Researcher: The target is a DUF86 domain-containing protein with this sequence: MYLDDILEAITKIQGYTEGMNMQSFSASSLVIDAVIRNIEVIGEAAKNLPEEIKEHHPEVPWSQIIGTRNKVVHQYFGVDLDIIWHTLQEELPIFYGQVKQIRSKFTG

The starting design, a 93-residue minibinder, is: SNEESELRKIAWEILSIVINGELSFESVVDIINELMKIVGDPEAQRKLEEMMEELKREYEENGGDYAVLIEKFRKVFKFVLEILRELREKEAQ

Structure prediction before any mutation:
Amino acid sequence: MYLDDILEAITKIQGYTEGMNMQSFSASSLVIDAVIRNIEVIGEAAKNLPEEIKEHHPEVPWSQIIGTRNKVVHQYFGVDLDIIWHTLQEELPIFYGQVKQIRSKFTG
Amino acid sequence: SNEESELRKIAWEILSIVINGELSFESVVDIINELMKIVGDPEAQRKLEEMMEELKREYEENGGDYAVLIEKFRKVFKFVLEILRELREKEAQ
């Protein structure tokens, strides 16, 4: 279920970044790689969600989240890690709560 | 709220621009213009106008330096997050 894929990817990101700050995040290429990979997973899973689910939840910025699934290889050189980091801290937990609420409407 | 929902869209759009390597003078200008249409607070409007003026001035003065774009885009993003935090705090009161 694509909703579970989204929740799992967010949980992975949060686990990878646990106890970090902006400086330690920026210094860890393995964590950066893992985070960006899971952002891609989130975007892909969101694209594959039934349109009906997305239409019923317009409070979620689906189009913009789907936009993070860029299939072209990203270059870490030039990528703003500050923006990535603050999205993880400020917006990702809100999205997690939104998806969890949507998921709770389905058994299994 | 509608303002909160629109600002959240902008925050994720900024992330998408960064991840896709789509940062440009035009994309920063577009984001600031979108924000000016969304925010209702006159103080926020004035700060966005200042950010636009600084962007145009510093970008021209530095010959289109990409580092200026990154710095200004980061400031805009942090401003969006600040407004979102303030909106959440007002709703909790």
């Amino acid at each position: 279920m694509y909703l579970d894929d989204i929740l799992e990817a967010i949980t992975k990101i949060q686990g990878y970044t646990e106890g970090m700050n902006m400086q330690s995040f920026s210094a860890s290429s393995l964590v950066i790689d893992a985070v960006i990979r899971n952002i891609e997973v989130i975007g892909e899973a969101a694209k594959n969600l039934p349109e009906e689910i997305k239409e019923h939840h317009p409070e979620v910025p689906w189009s913009q989240i789907i936009g993070t699934r860029n299939k072209v290889v990203h270059q870490y050189f030039g990528v703003d890690l500050d923006i990535i980091w603050h999205t993880l801290q400020e917006e990702l937990p809100i999205f997690y709560g939104q998806v969890k609420q949507i998921r709770s409407k389905f058994t299994g | 709220s509608n303002e909160e929902s629109e600002l959240r869209k902008i925050a994720w759009e900024i992330l998408s621009i960064v991840i896709n390597g789509e940062l440009s003078f035009e994309s920063v200008v577009d984001i600031i213009n979108e924000l000016m249409k969304i925010v209702g607070d006159p103080e926020a409007q004035r700060k966005l106008e200042e950010m636009m003026e600084e962007l145009k001035r510093e970008y021209e003065e530095n010959g289109g330096d990409y580092a200026v774009l990154i710095e200004k885009f980061r400031k805009v993003f942090k401003f969006v997050l600040e407004i979102l935090r303030e909106l959440r705090e007002k709703e909790a009161q």

Where do they meet?

Modeller: Binder helix 1 lays W12, L15 and I19 against a largely nonpolar target surface that includes I39, P61, I65, I84 and F95. Helix 4 runs alongside target I83 and H86, with basic side chains reaching the acidic D80, D82 and E90. All structures and effects here come from computation, with no experimental measurement. Each mutant is compared with the parent, the best design so far.

Researcher: What happens with N20L and R85I?

Modeller: The pair is predicted to weaken binding sharply. On helix 1, N20 hydrogen-bonds to the backbone of target G67, whereas leucine only rests against target N70. On helix 4, isoleucine still touches target E90 but cannot keep the arginine's salt bridge. Either lost polar interaction could be responsible.

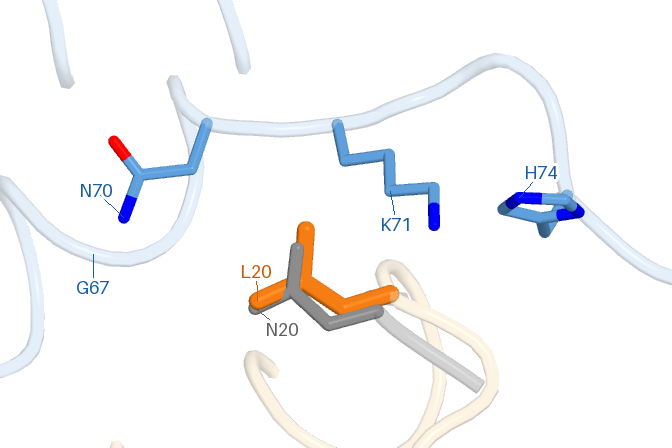
N20L near target G67 and N70, with the old side chain gray, the new one orange and target residues blue. Dashes in these pictures mark polar contacts in a single prediction; the discussion ignores those that don't recur across predictions.

Researcher: And R8K with I19A?

Modeller: This mutant is predicted to be strongly deleterious. Lysine keeps the charge and the contact with target P61, but loses R8's salt bridge to target E91 and its contact with I94. Alanine at 19 is too short to reach target I39. Both mutations leave helix 1 less well seated.

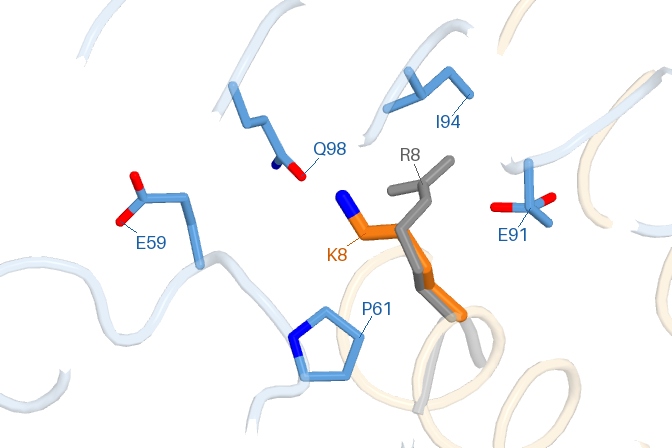
R8K beside target P61, E91 and I94.

Researcher: How about A11R and E13N?

Modeller: Together they are predicted to be neutral. A11 only grazes target E91, while arginine forms salt bridges with both E90 and E91, and N13 settles against target Q64. Binder I14 and L81 lose contact with target I83 and H86, however, which may offset the gains.

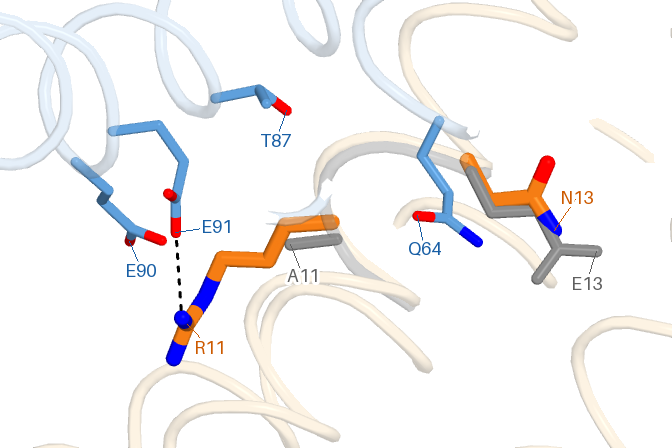
A11R and E13N with target Q64, E90 and E91.

Researcher: What of E13L with R74Q?

Modeller: Predicted binding is essentially unchanged. Leucine, like the glutamate, hardly reaches target Q64. On helix 4, glutamine gives up the salt bridge to target D80 but hydrogen-bonds to D82 and touches V79, apparently a fair exchange.

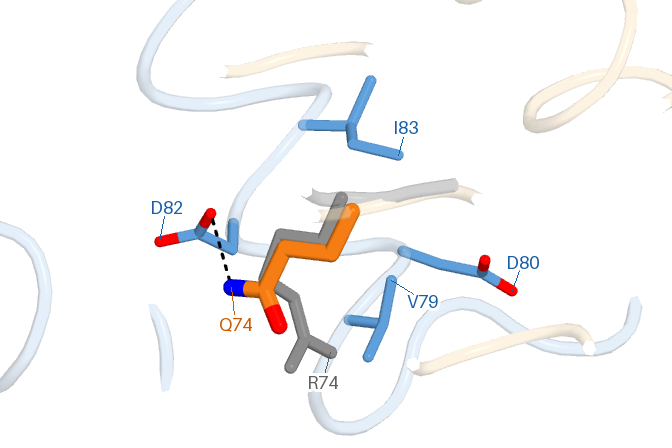
R74Q among target V79, D80 and D82.

Researcher: Suppose I14V is combined with L84A.

Modeller: That is predicted to destabilize the complex. Valine still meets target I83, and binder L84 was only brushing target E91 before alanine withdrew from it. The contacts explain little, though trimming both nonpolar side chains may loosen the binder's own packing.

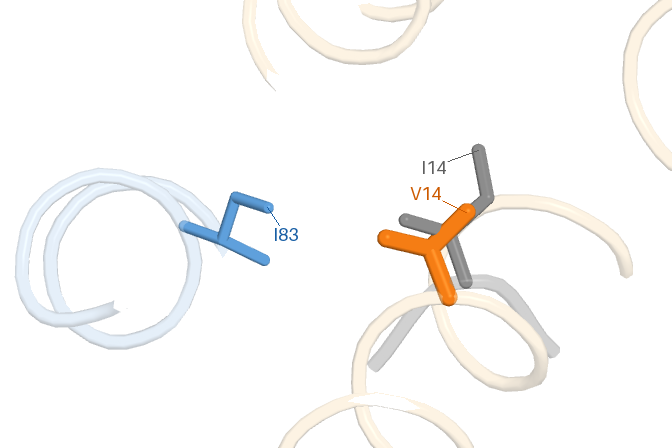
I14V next to target I83.

Researcher: And I14L with R88L?

Modeller: A large loss of binding is predicted. Leucine at 14, branched differently from isoleucine, nearly loses target I83. At 88 on helix 4, leucine keeps neither the arginine's salt bridge to target E90 nor its contact with I94. The two effects cannot be separated.

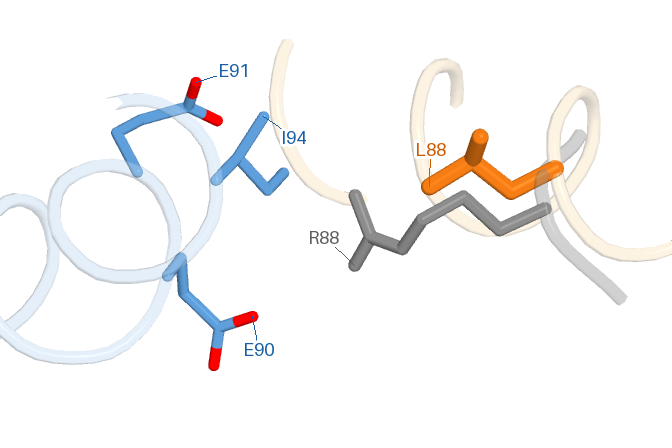
R88L near target E90 and I94.

Researcher: What do R74H and F77I do?

Modeller: They are predicted to have a neutral effect. Histidine, like glutamine earlier, trades the salt bridge with target D80 for a hydrogen bond to D82. Isoleucine holds target I83 but lets go of H86 and T87, which the phenyl ring reached. Binder V18 and I19 gain contact with target I84, perhaps compensating.

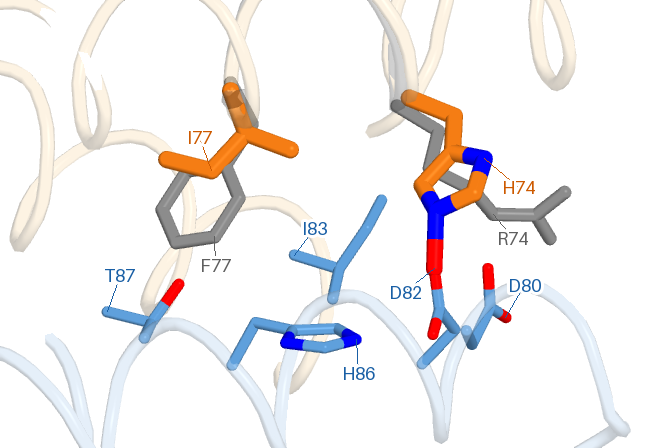
R74H and F77I facing target D80, D82, I83, H86 and T87.

Researcher: What about S16D plus R85L?

Modeller: The complex is predicted to be greatly destabilized. On helix 1, serine's hydrogen bond to the backbone of target G67 disappears, and aspartate lies against Q64 and G67, where its charge may be poorly accommodated. Leucine at 85 loses target E90 altogether. Both mutants that remove R85 fare badly, but each carries a second mutation.

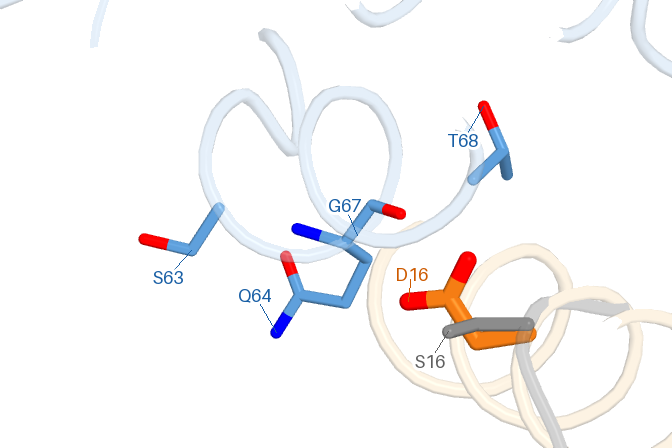
S16D beside target Q64 and G67.

Researcher: And F77M alone?

Modeller: It is predicted to be neutral. Methionine covers target I83 and T87, giving up H86. Together with the isoleucine result, this suggests that position 77 can do without an aromatic ring while a nonpolar side chain covers I83.

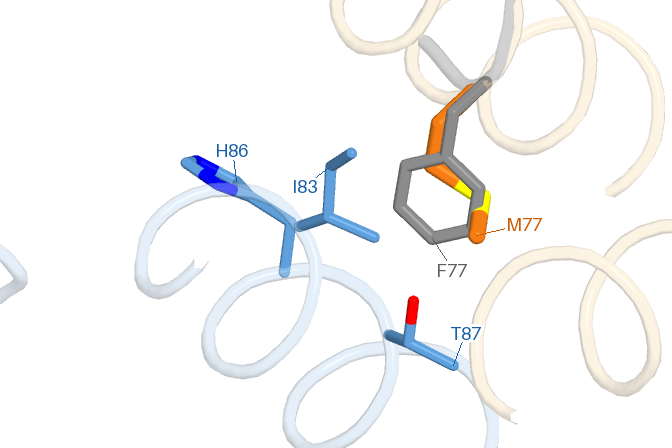
F77M against target I83, H86 and T87.

Researcher: How does K9T with N20S fare?

Modeller: Binding is predicted to weaken. On helix 1, threonine retains lysine's contacts with target P61 and Q64. Serine at 20 loses the hydrogen bond to target G67 and only skims N70, K71 and V72. That makes N20S the likelier cause, though neither mutation appears alone.

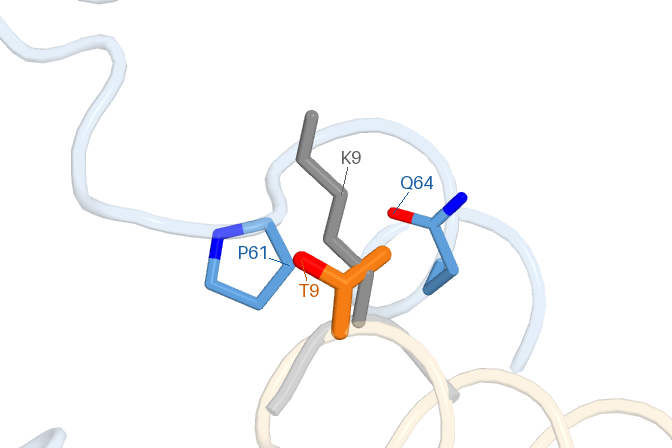
K9T by target P61 and Q64.

Researcher: And K9R with F73Y?

Modeller: No real change in stability is predicted. Arginine lies along target P61 and Q64 as lysine does, with the same charge. On helix 4, tyrosine is as marginal a neighbour of target I83 as phenylalanine, so its hydroxyl seems to add little.

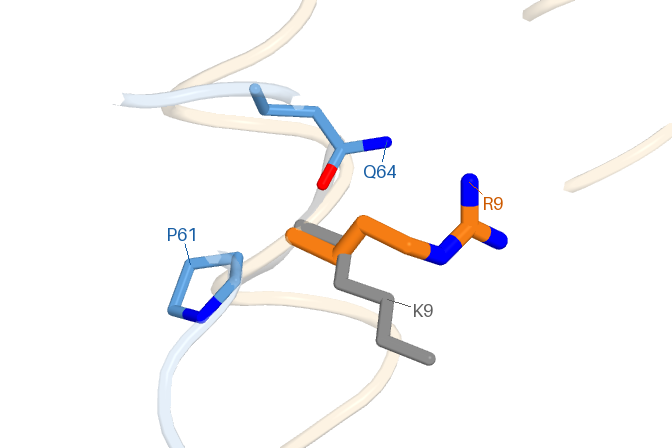
K9R alongside target P61 and Q64.

Researcher: What does E13M with I19A give?

Modeller: The prediction is strongly deleterious. Methionine gains contact with target Q64, but alanine again abandons target I39. Since earlier mutants tolerated changes at 13, and both I19A mutants suffer badly, the missing nonpolar bulk at 19 is the probable cause.

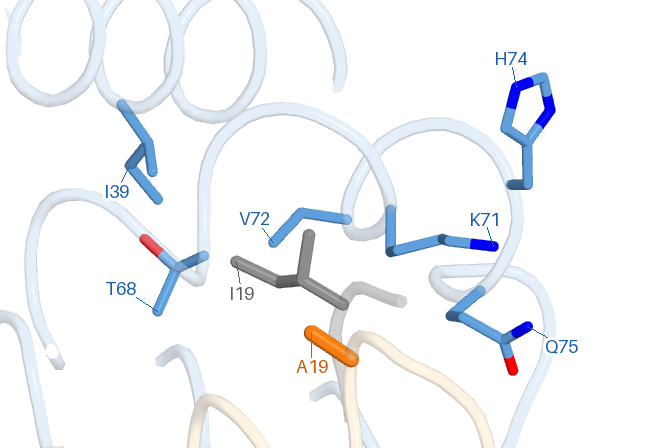
I19A with target I39, K71 and V72.

Researcher: What about S16I by itself?

Modeller: It is predicted to strengthen binding, and this mutant becomes the parent. Isoleucine gives up serine's hydrogen bond and lies against target G67. Glycine has no side chain, so it plausibly leaves room for a nonpolar group, which may suit this spot better than a charged aspartate. Binder K9 and N20 also gain hydrogen bonds to the backbone of target P58 and R69, respectively.

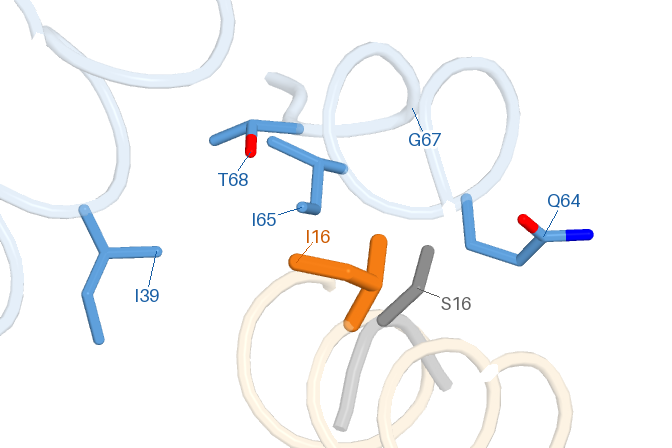
S16I near target Q64, G67 and T68.

Researcher: On that parent, what do E13K and I70Q do?

Modeller: The pair is predicted to be beneficial, and both carry forward. The contacts do not show why: position 13 still scarcely reaches target Q64, and glutamine at 70 stays at the fringe of target D80, now also near G78. A more positive binder may suit this acidic site, and glutamine may suit an exposed edge, but both ideas are inferences.

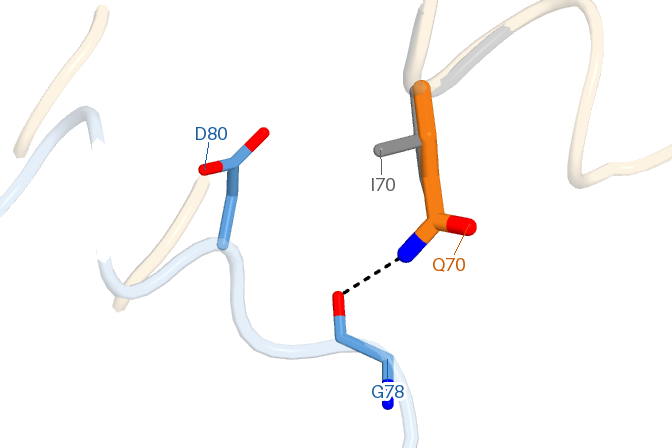
I70Q near target G78 and D80.

Researcher: And V18N with L81R?

Modeller: They are predicted to stabilize the complex, and both join the parent. On helix 1, asparagine keeps valine's contacts with target D80 and I83, loses V79, and adds a hydrogen bond to the D80 backbone. On helix 4, arginine replaces a loosely engaged leucine, hydrogen-bonding to target H86 and forming a salt bridge with E90. Meanwhile binder K78 loses its salt bridge to target D82.

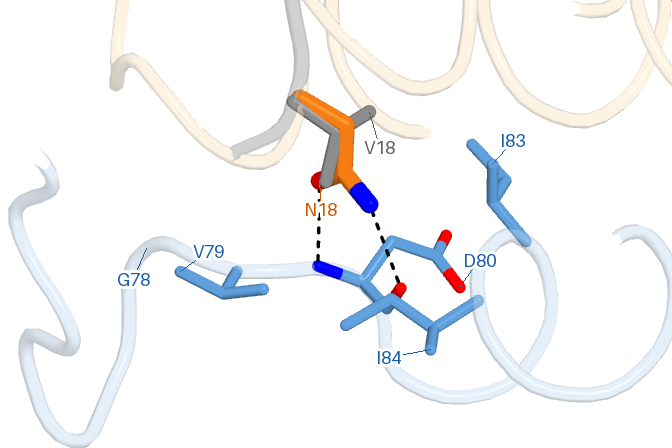
V18N beside target V79, D80 and I83.

Researcher: What if R81L puts the leucine back?

Modeller: The reversal is predicted to be neutral, so the parent keeps R81. The bonds to target H86 and E90 vanish, but binder K78 regains target D82, perhaps balancing them. Because N18 is still present, V18N probably supplied most of the previous gain.

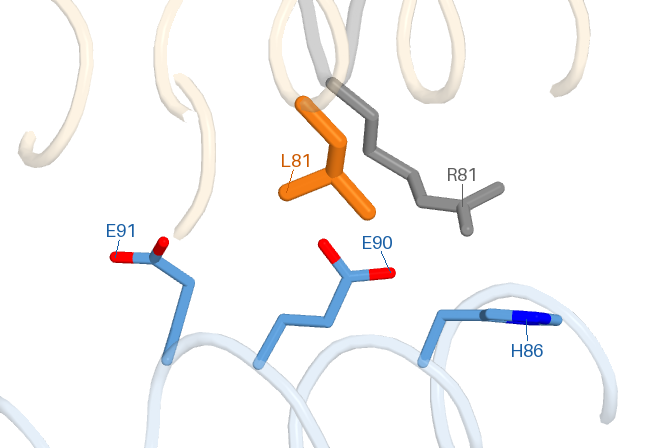
R81L facing target H86, E90 and E91.

Researcher: And N18T with R81S?

Modeller: This mutant is predicted to weaken binding. Threonine still touches target D80 and I83 but lacks the backbone hydrogen bond. Serine keeps a hydrogen bond to target H86 and loses E90. As leucine at 81 did without that salt bridge, the loss of N18 is the likelier cause.

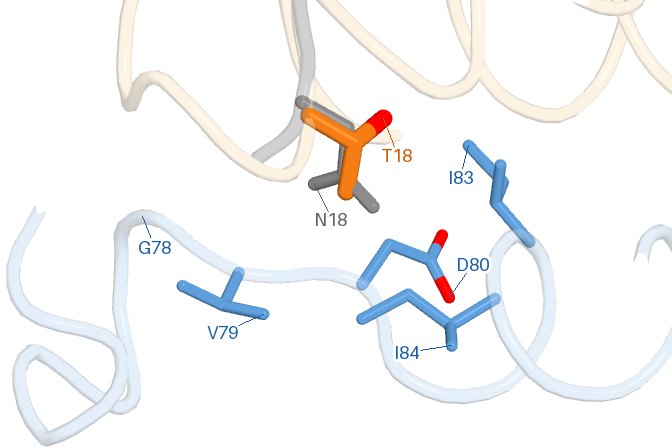
N18T next to target D80 and I83.

Researcher: Which design is best overall?

Modeller: The one carrying E13K, S16I, V18N, I70Q and L81R. Its interface is modelled with confidence, and it is predicted to bind far more strongly than the start. Its sequence is: SNEESELRKIAWKILIININGELSFESVVDIINELMKIVGDPEAQRKLEEMMEELKREYEENGGDYAVLQEKFRKVFKFVREILRELREKEAQ

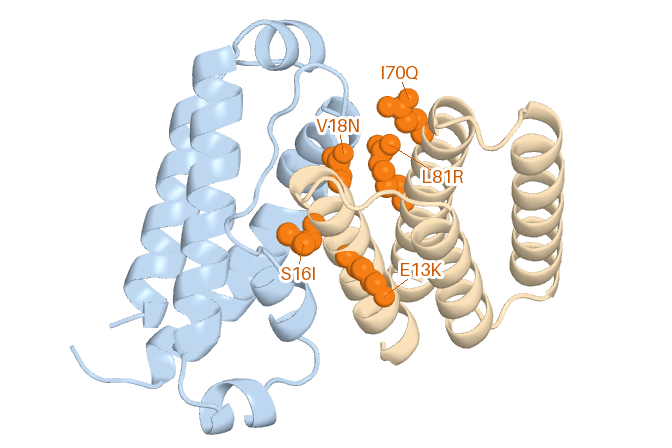
The final complex, with the target pale blue, the binder pale orange and side chains that differ from the start as orange spheres.

Researcher: So what does this target want from a binder?

Modeller: The predictions favor a nonpolar face on helix 1: isoleucine at 16 against target G67, a bulky residue at 19 against I36, I39 and I84, and isoleucine at 14 against I83. Binder W12 and L15, never mutated, lie in the middle of that face. At its edge, they favor asparagines at 18 and 20, hydrogen-bonded to the backbone of target D80 and G67, while R8 pairs with target E91.

Helix 4 is more forgiving at 74 and 81, and at 77 phenylalanine, methionine or isoleucine can cover target I83. Extra salt bridges do not reliably improve predicted binding. The predictions argue against shrinking I19, replacing either asparagine, or putting aspartate at 16. Lysine at 8, alanine at 84 and nonpolar replacements for R85 or R88 also look risky, though those two arginines make no steady target contact in the final model. All these warnings rest on paired mutations.